The binder covered a patch of a helix-turn-helix domain-containing protein from Staphylococcaceae. On this surface, a proline, a tyrosine and aliphatic side chains lay among polar and charged residues, several of them lysines.

Target sequence: MKEIDETLIYVGKRLKDNREKLMYSQDEVSRRTNIPRIYISKIENGKLKEVKFKVLFKLCDFYRIKLSKILDEINL

Starting binder, an 85-residue minibinder: MSAEERRLKREIEAIYKELKAFYERNKGMIAQQGLDLDDFEDWFGEAEAAVRYGAAVDRSEIILDELRRLQEEGREAVEEARREQ

Folding the sequences together gives this model.
Amino acid sequence: MKEIDETLIYVGKRLKDNREKLMYSQDEVSRRTNIPRIYISKIENGKLKEVKFKVLFKLCDFYRIKLSKILDEINL
Amino acid sequence: MSAEERRLKREIEAIYKELKAFYERNKGMIAQQGLDLDDFEDWFGEAEAAVRYGAAVDRSEIILDELRRLQEEGREAVEEARREQ
Repeated sequence: MKEIDETLIYVGKRLKDNREKLMYSQDEVSRRTNIPRIYISKIENGKLKEVKFKVLFKLCDFYRIKLSKILDEINL
Repeated sequence: MSAEERRLKREIEAIYKELKAFYERNKGMIAQQGLDLDDFEDWFGEAEAAVRYGAAVDRSEIILDELRRLQEEGREAVEEARREQ
């Protein structure tokens, strides 16, 4: 519930950080992944309950990171 | 354009037309129930672009799924609003 929402917010921030590290705009990522830009925006802002996990994994693959690694950061 | 891309474009267009008409008739009740009208407007923009310019299969599938979600949520909101009257 609230824990899952906080987790999704953190995941979104980490994905945004990876996009910015690569110097890509949301539009550039959208063009390269075929994910609609608005979907990327919602993911980065922690609205993932409206987002399919296959899309989340696709972004992780594009950034060459693993979702499991991001989630390990949350577990302290 | 591939056959799958044409099929998805037609599906997007069909649900877009139905959902847009429903939305315009009911956006007051949809908003009353706490749904984000900008979410609808944003996905309408994506659907319109996909119909006009085409879109790859995976992009089209995402758009179609989101339009179906909005349709389900919108219908539930209107039904709930009507029960409260």

All structures and binding effects were computed rather than measured, and may be mistaken.

The binder's second helix set W43 against the target's P36, I38 and Y39, while its third helix laid I62 on the target's P36, Y39 and V55. At the margins, binder residues D39 and D58 formed salt bridges with the target's K42 and K58, respectively. Each mutant was made from the template, the best design up to that point.

## Mutant 1: E72R

Following E72R, predicted affinity for the target increased relative to the starting design. The glutamate, on the binder's third helix, had made no steady contact, whereas the arginine formed a salt bridge with the target's E50. Turning a negative charge into a positive one near this acidic loop residue probably explained the gain. The mutant became the template.

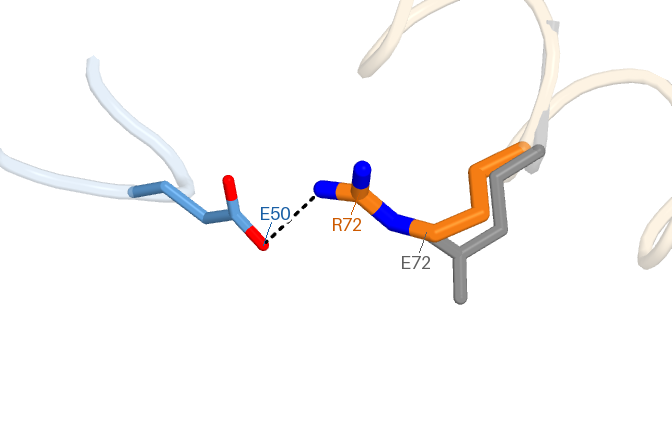
E72R beside the target's E50, with the old side chain in gray, the new one in orange and target residues in blue. Throughout, dashed lines are the polar contacts of just the one model drawn; a bond that most other predictions lack is treated as absent in the text.

## Mutant 2: A56G, E61A, E66N, E73M

When A56G, E61A, E66N and E73M were applied together, predicted binding fell sharply. In the template, E66 had rested on the target's Y39, A56 and E73 had grazed the target's N34 and K49, and E61 had no steady partner. The mutant could not be placed reliably on the target. A shorter side chain at 66 or a more flexible loop at 56 may have contributed, but neither was tested alone.

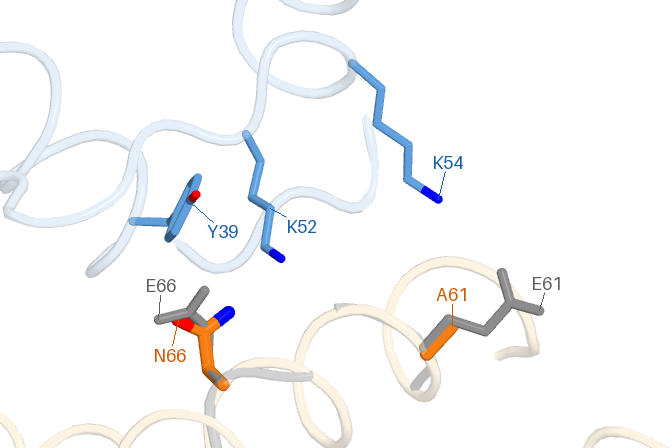
E66N and E61A overlaid on the template's pose, with the target's Y39, K52 and K54.

## Mutant 3: D58I

As a variant of the template, D58I was predicted to be a much weaker binder. The aspartate, early in the third helix, had packed against and hydrogen-bonded to the target's N34, and paired with the target's K58. Isoleucine can make neither polar interaction, which may have mattered in this setting, although no dependable pose emerged to show what replaced them.

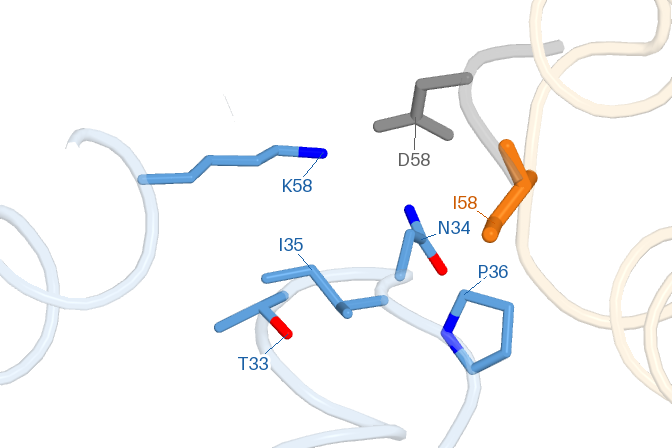
D58I overlaid on the template's pose, with the target's T33, N34, I35, P36 and K58.

## Mutant 4: W43L

By the prediction, W43L probably lowered affinity greatly. The broad tryptophan ring had spanned the target's P36, I38 and Y39, and the leucine mutant had no well-defined binding position. Leucine offers less nonpolar surface, and the rest of this template apparently could not make up the difference.

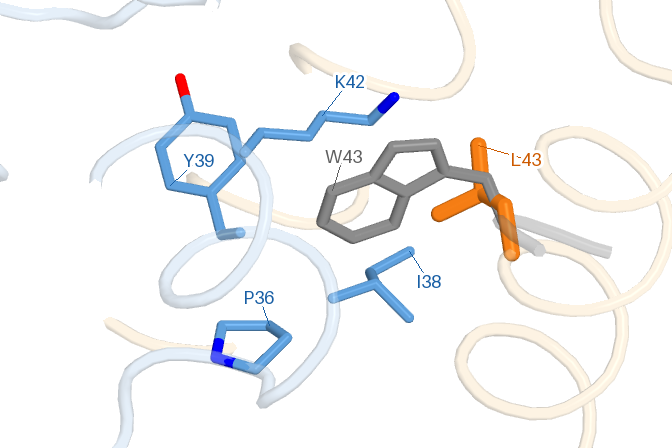
W43L with the target's P36, I38, Y39 and K42.

## Mutant 5: E46L, A56G, I62R, R69V

With E46L, A56G, I62R and R69V, the modelled binder appeared to bind far less tightly. E46 had lain against the target's P36 and I38, and I62 against that same proline, while A56 and R69 only brushed the target's N34 and E50. The mutant's placement was uncertain. A charged arginine at the nonpolar contact of position 62 was a plausible cause, though it could not be separated from the other substitutions.

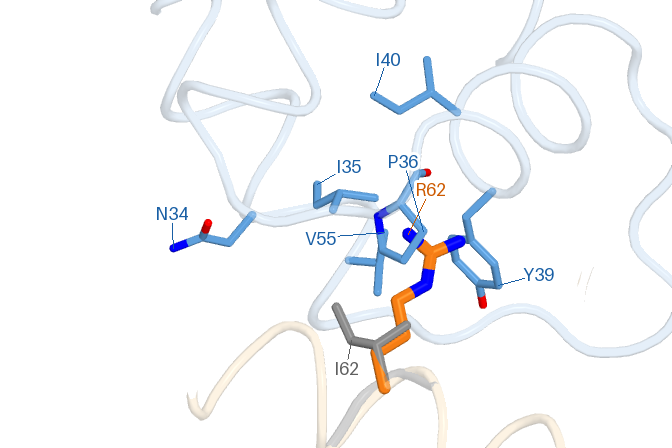
I62R overlaid on the template's pose, with target residues including P36, Y39 and V55.

## Mutant 6: D39T, R59Y, E66D, R72W

After D39T, R59Y, E66D and R72W, computed affinity decreased steeply, and no credible complex was obtained. D39 and R72 had formed salt bridges with the target's K42 and E50, which threonine and tryptophan cannot do. R59 had engaged the target's S30, N34 and P36, and E66 had touched the target's Y39. Losing two charge pairs at once may have contributed.

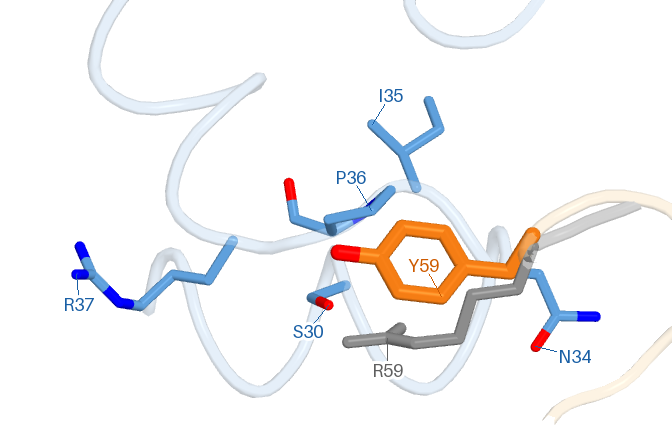
R59Y overlaid on the template's pose, with the target's S30, N34, I35, P36 and R37.

## Mutant 7: R59A

When R59A was applied, predicted binding stayed about level. The arginine had hydrogen-bonded to the target's S30 and packed against its N34 and P36. Alanine kept the proline contact and made a backbone-to-backbone hydrogen bond with the target's N34. Packing against that asparagine passed from the binder's D58 to its A56, and the salt bridge from R72 to the target's E50 was lost. The long side chain seemed dispensable, but the template was unchanged.

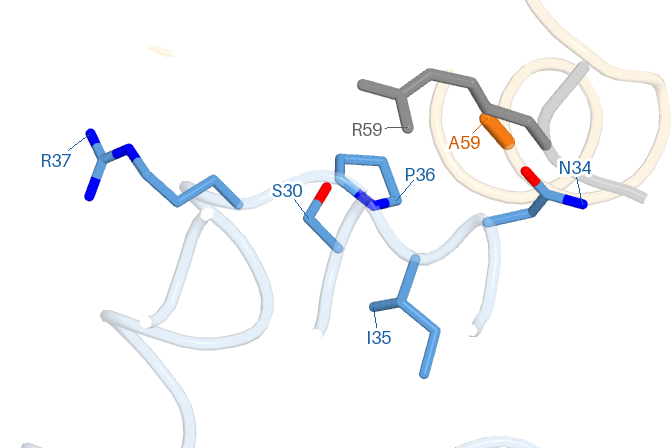
R59A with the target's S30, N34, I35, P36 and R37.

## Mutant 8: R82K

The R82K variant was predicted to be a weaker binder than the template. Neither arginine nor lysine at this position, near the end of the third helix, touched the target steadily, and the charge was preserved. The contacts did not explain the decline.

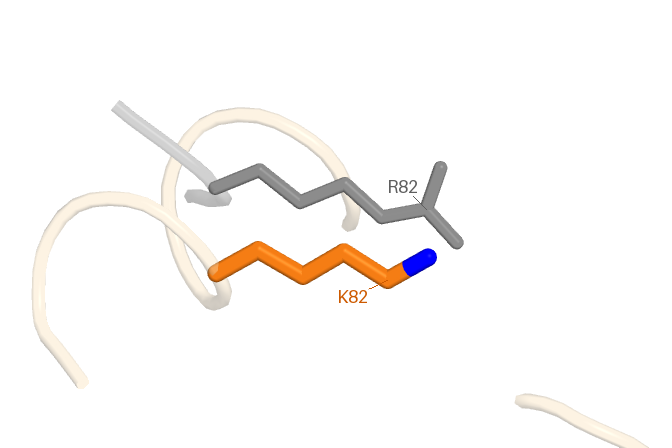
R82K, with no target residue near enough to be drawn.

## Mutant 9: Q33E, W43L, D58I, R59A

Together, Q33E, W43L, D58I and R59A probably boosted affinity, according to the prediction. I58 gave up the aspartate's polar bonds and packed against the target's N34, I35 and K58, while A59 sat on the target's P36. L43 only grazed the target's Y39, and position 33, in the first helix, made no steady contact before or after.

Unchanged binder residues also shifted. E46 gained packing on the target's Y39, A56 settled against its N34, and E61 formed a salt bridge with its K54, while I62 left the target's P36.

W43L and D58I had each been very damaging alone, and R59A neutral, so their effects evidently depended on context. Smaller side chains at 43 and 59 may have let the helices settle so that I58 fitted, but no single substitution could be credited. All four were carried into the new template.

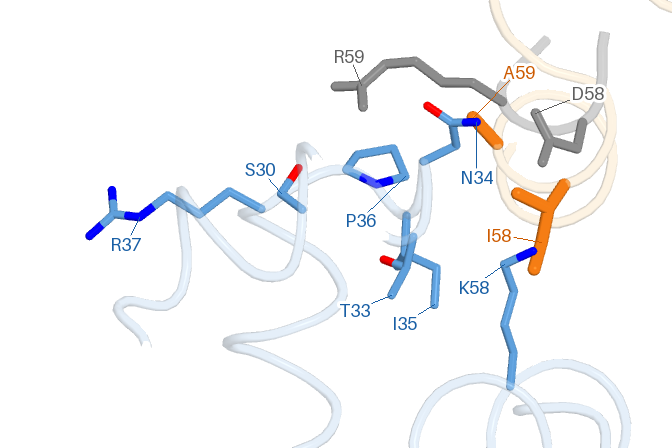
D58I and R59A with target residues including N34, I35, P36 and K58.

## Mutant 10: D42S, E46V, I62Y, E66D

With D42S, E46V, I62Y and E66D, the binder appeared, in the prediction, to hold the target much less tightly. In the template, D42 had packed on the target's I38, E46 on its I38 and Y39, I62 on its Y39 and V55, and E66 on its L48. Three side chains became shorter and one bulkier, possibly leaving both gaps and crowding, but no trustworthy pose was available to confirm this.

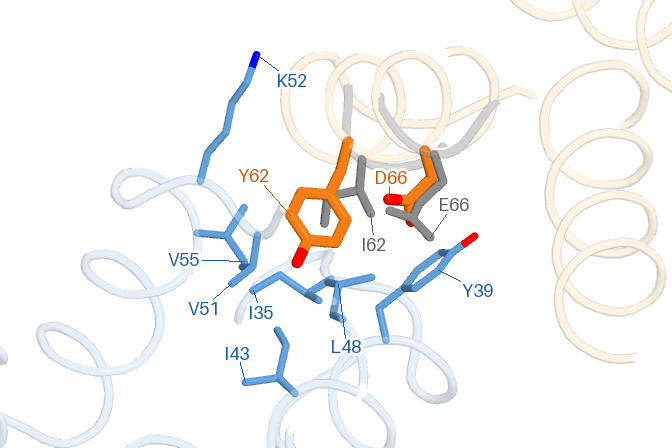
I62Y and E66D overlaid on the template's pose, with target residues including Y39, L48 and V55.

## Mutant 11: I63M

Following I63M, predicted affinity dropped greatly, and the mutant's position on the target was unresolved. The isoleucine had only just reached the target's Y39, too slight a contact to explain the loss. Its branched shape may have supported the binder's own helix packing in a way that flexible methionine did not.

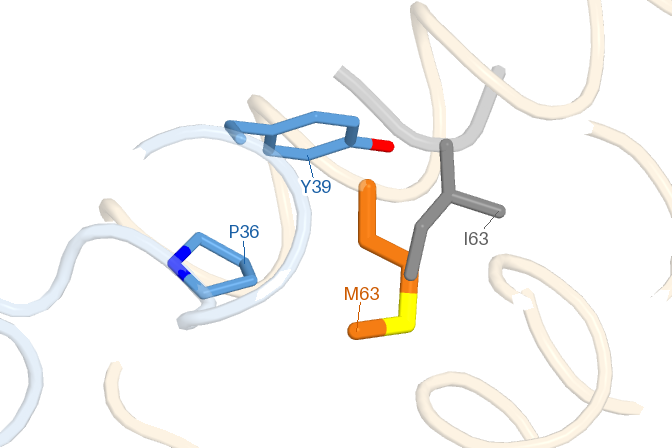
I63M with the target's P36 and Y39.

## Mutant 12: I58F, A59R, E61I, R72E

When I58F, A59R, E61I and R72E were introduced, computed binding went far down, with no reliable pose. Larger residues replaced I58 and A59, which had fitted against the target's N34 to P36 stretch. The substitutions at 61 and 72 removed the charges that had paired with the target's K54 and E50. Crowding, lost salt bridges or both could have been responsible.

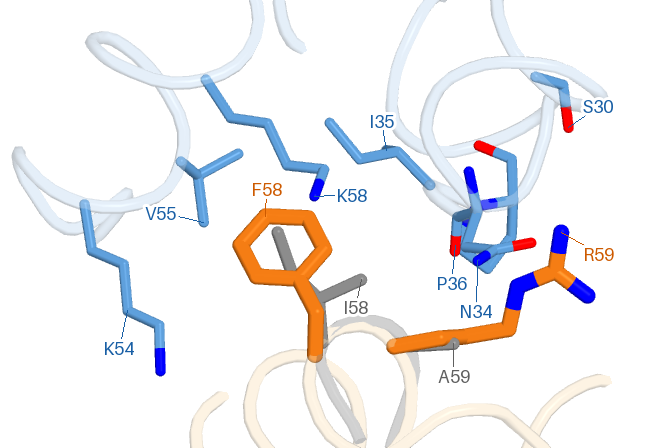
I58F and A59R overlaid on the template's pose, with target residues including N34, I35, P36 and K58.

## Mutant 13: R69F

As a variant of the template, R69F was predicted to bind far more weakly. The arginine, on the third helix, had lain against the target's E50, and the mutant found no convincing binding position. A rigid, uncharged ring probably suited this charged loop less well than a long, flexible, basic side chain.

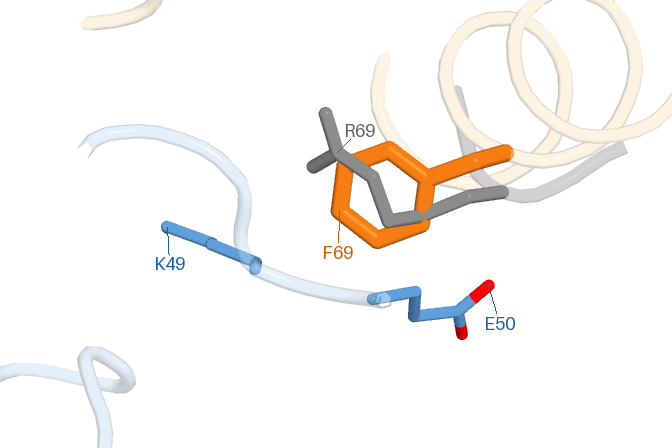
R69F with the target's K49 and E50.

## Mutant 14: A59S, E61V, E66Q, R72Y

The combination of A59S, E61V, E66Q and R72Y probably lowered affinity by a wide margin, as modelled. A59 and E66 had packed on the target's P36 and L48, while E61 and R72 had paired with its K54 and E50. No settled complex emerged. Both salt bridges were again forfeited, a possible cause that could not be distinguished from the other changes.

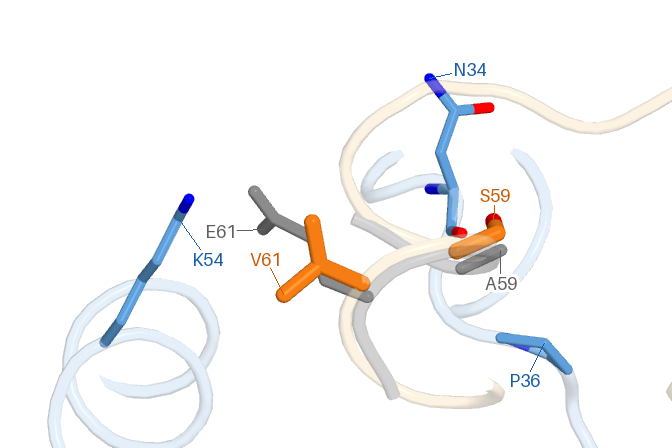
A59S and E61V overlaid on the template's pose, with the target's N34, P36 and K54.

## Mutant 15: I58V, A59R, I63L, R69K

With I58V, A59R, I63L and R69K, the modelled binder appeared to bind much less tightly and could not be positioned with confidence. Valine shortened the side chain that had met the target's N34, I35 and K58, and arginine restored bulk beside the target's P36. The changes at 63 and 69, next to the target's Y39 and E50, were conservative. The result suggested a shape-sensitive fit without identifying the cause.

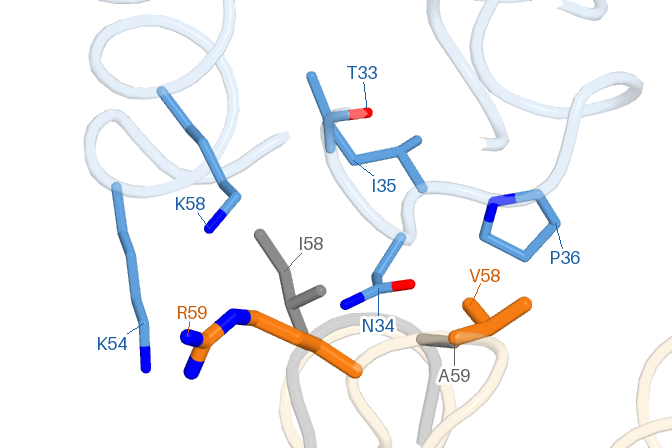
I58V and A59R overlaid on the template's pose, with target residues including N34, I35, P36 and K58.

## Mutant 16: E46I, I62W, D65E, R69K

After E46I, I62W, D65E and R69K, predicted affinity decreased sharply, and the binding geometry was uncertain. E46 had rested on the target's I38 and Y39, I62 on its Y39 and V55, and R69 on its E50, while D65 had formed a salt bridge with its K52. Tryptophan may have been too large for position 62, as arginine and tyrosine may have been, although none was tested singly.

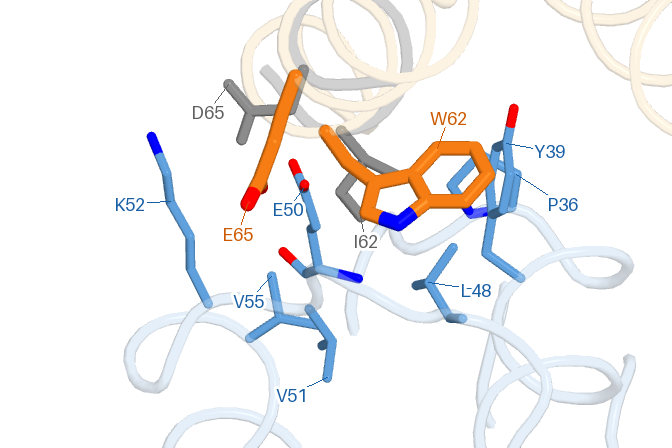
I62W and D65E overlaid on the template's pose, with target residues including Y39, K52 and V55.

## Mutant 17: K9R

When K9R was applied, predicted binding went up. Neither lysine nor arginine at this first-helix position made steady contact with the target, so the interface offered no explanation. The substitution was kept.

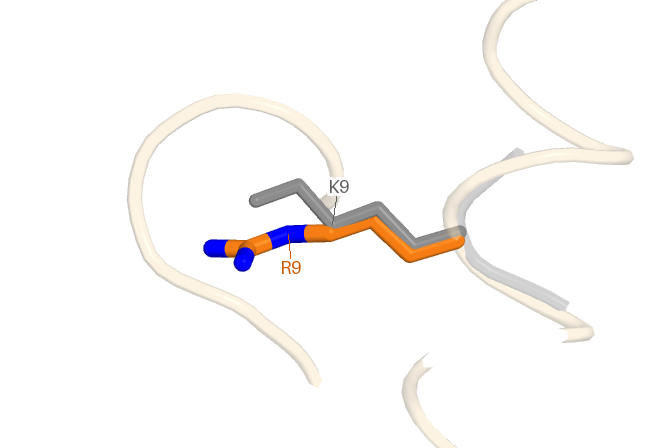
K9R, with no target residue close enough to be drawn.

## What the target favored

The best design was mutant 17, which carried K9R, Q33E, W43L, D58I, R59A and E72R. It had a confidently modelled interface and was predicted to bind far better than the starting design.

Final binder sequence: MSAEERRLRREIEAIYKELKAFYERNKGMIAQEGLDLDDFEDLFGEAEAAVRYGAAVIASEIILDELRRLQREGREAVEEARREQ

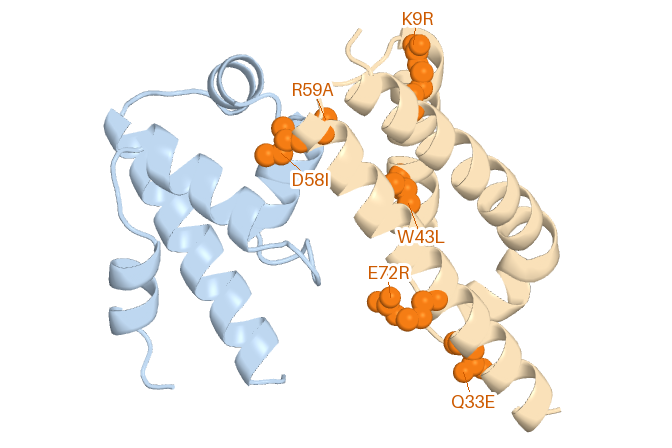
The final complex, with the target in pale blue, the binder in pale orange and the side chains that differ from the start as orange spheres.

The predictions favored a closely fitted center of modest-sized nonpolar side chains. The binder's I58 covered the target's N34, I35, V55 and K58, its I62 met the target's Y39 and V55, and its small A56 and A59 rested on the target's N34 and P36. Isoleucine at 58 and leucine at 43 were favored only together, alongside A59 and E33. Binder residues D42, E46 and E66 added packing against the target's I38, Y39 and L48.

Around this center, the predictions favored complementary charges. Acidic binder residues at 39 and 42 paired with the target's K42, and those at 61 and 65 with its K54 and K52. Arginines at 69 and 72 met the target's E50, the latter through a salt bridge.

The predictions argued against phenylalanine at 69 and methionine at 63. Less certainly, since the evidence came from combined substitutions, they also disfavored bulky residues at 58 and 62, a return to arginine at 59 beside I58, and removal of the charges that paired with the target.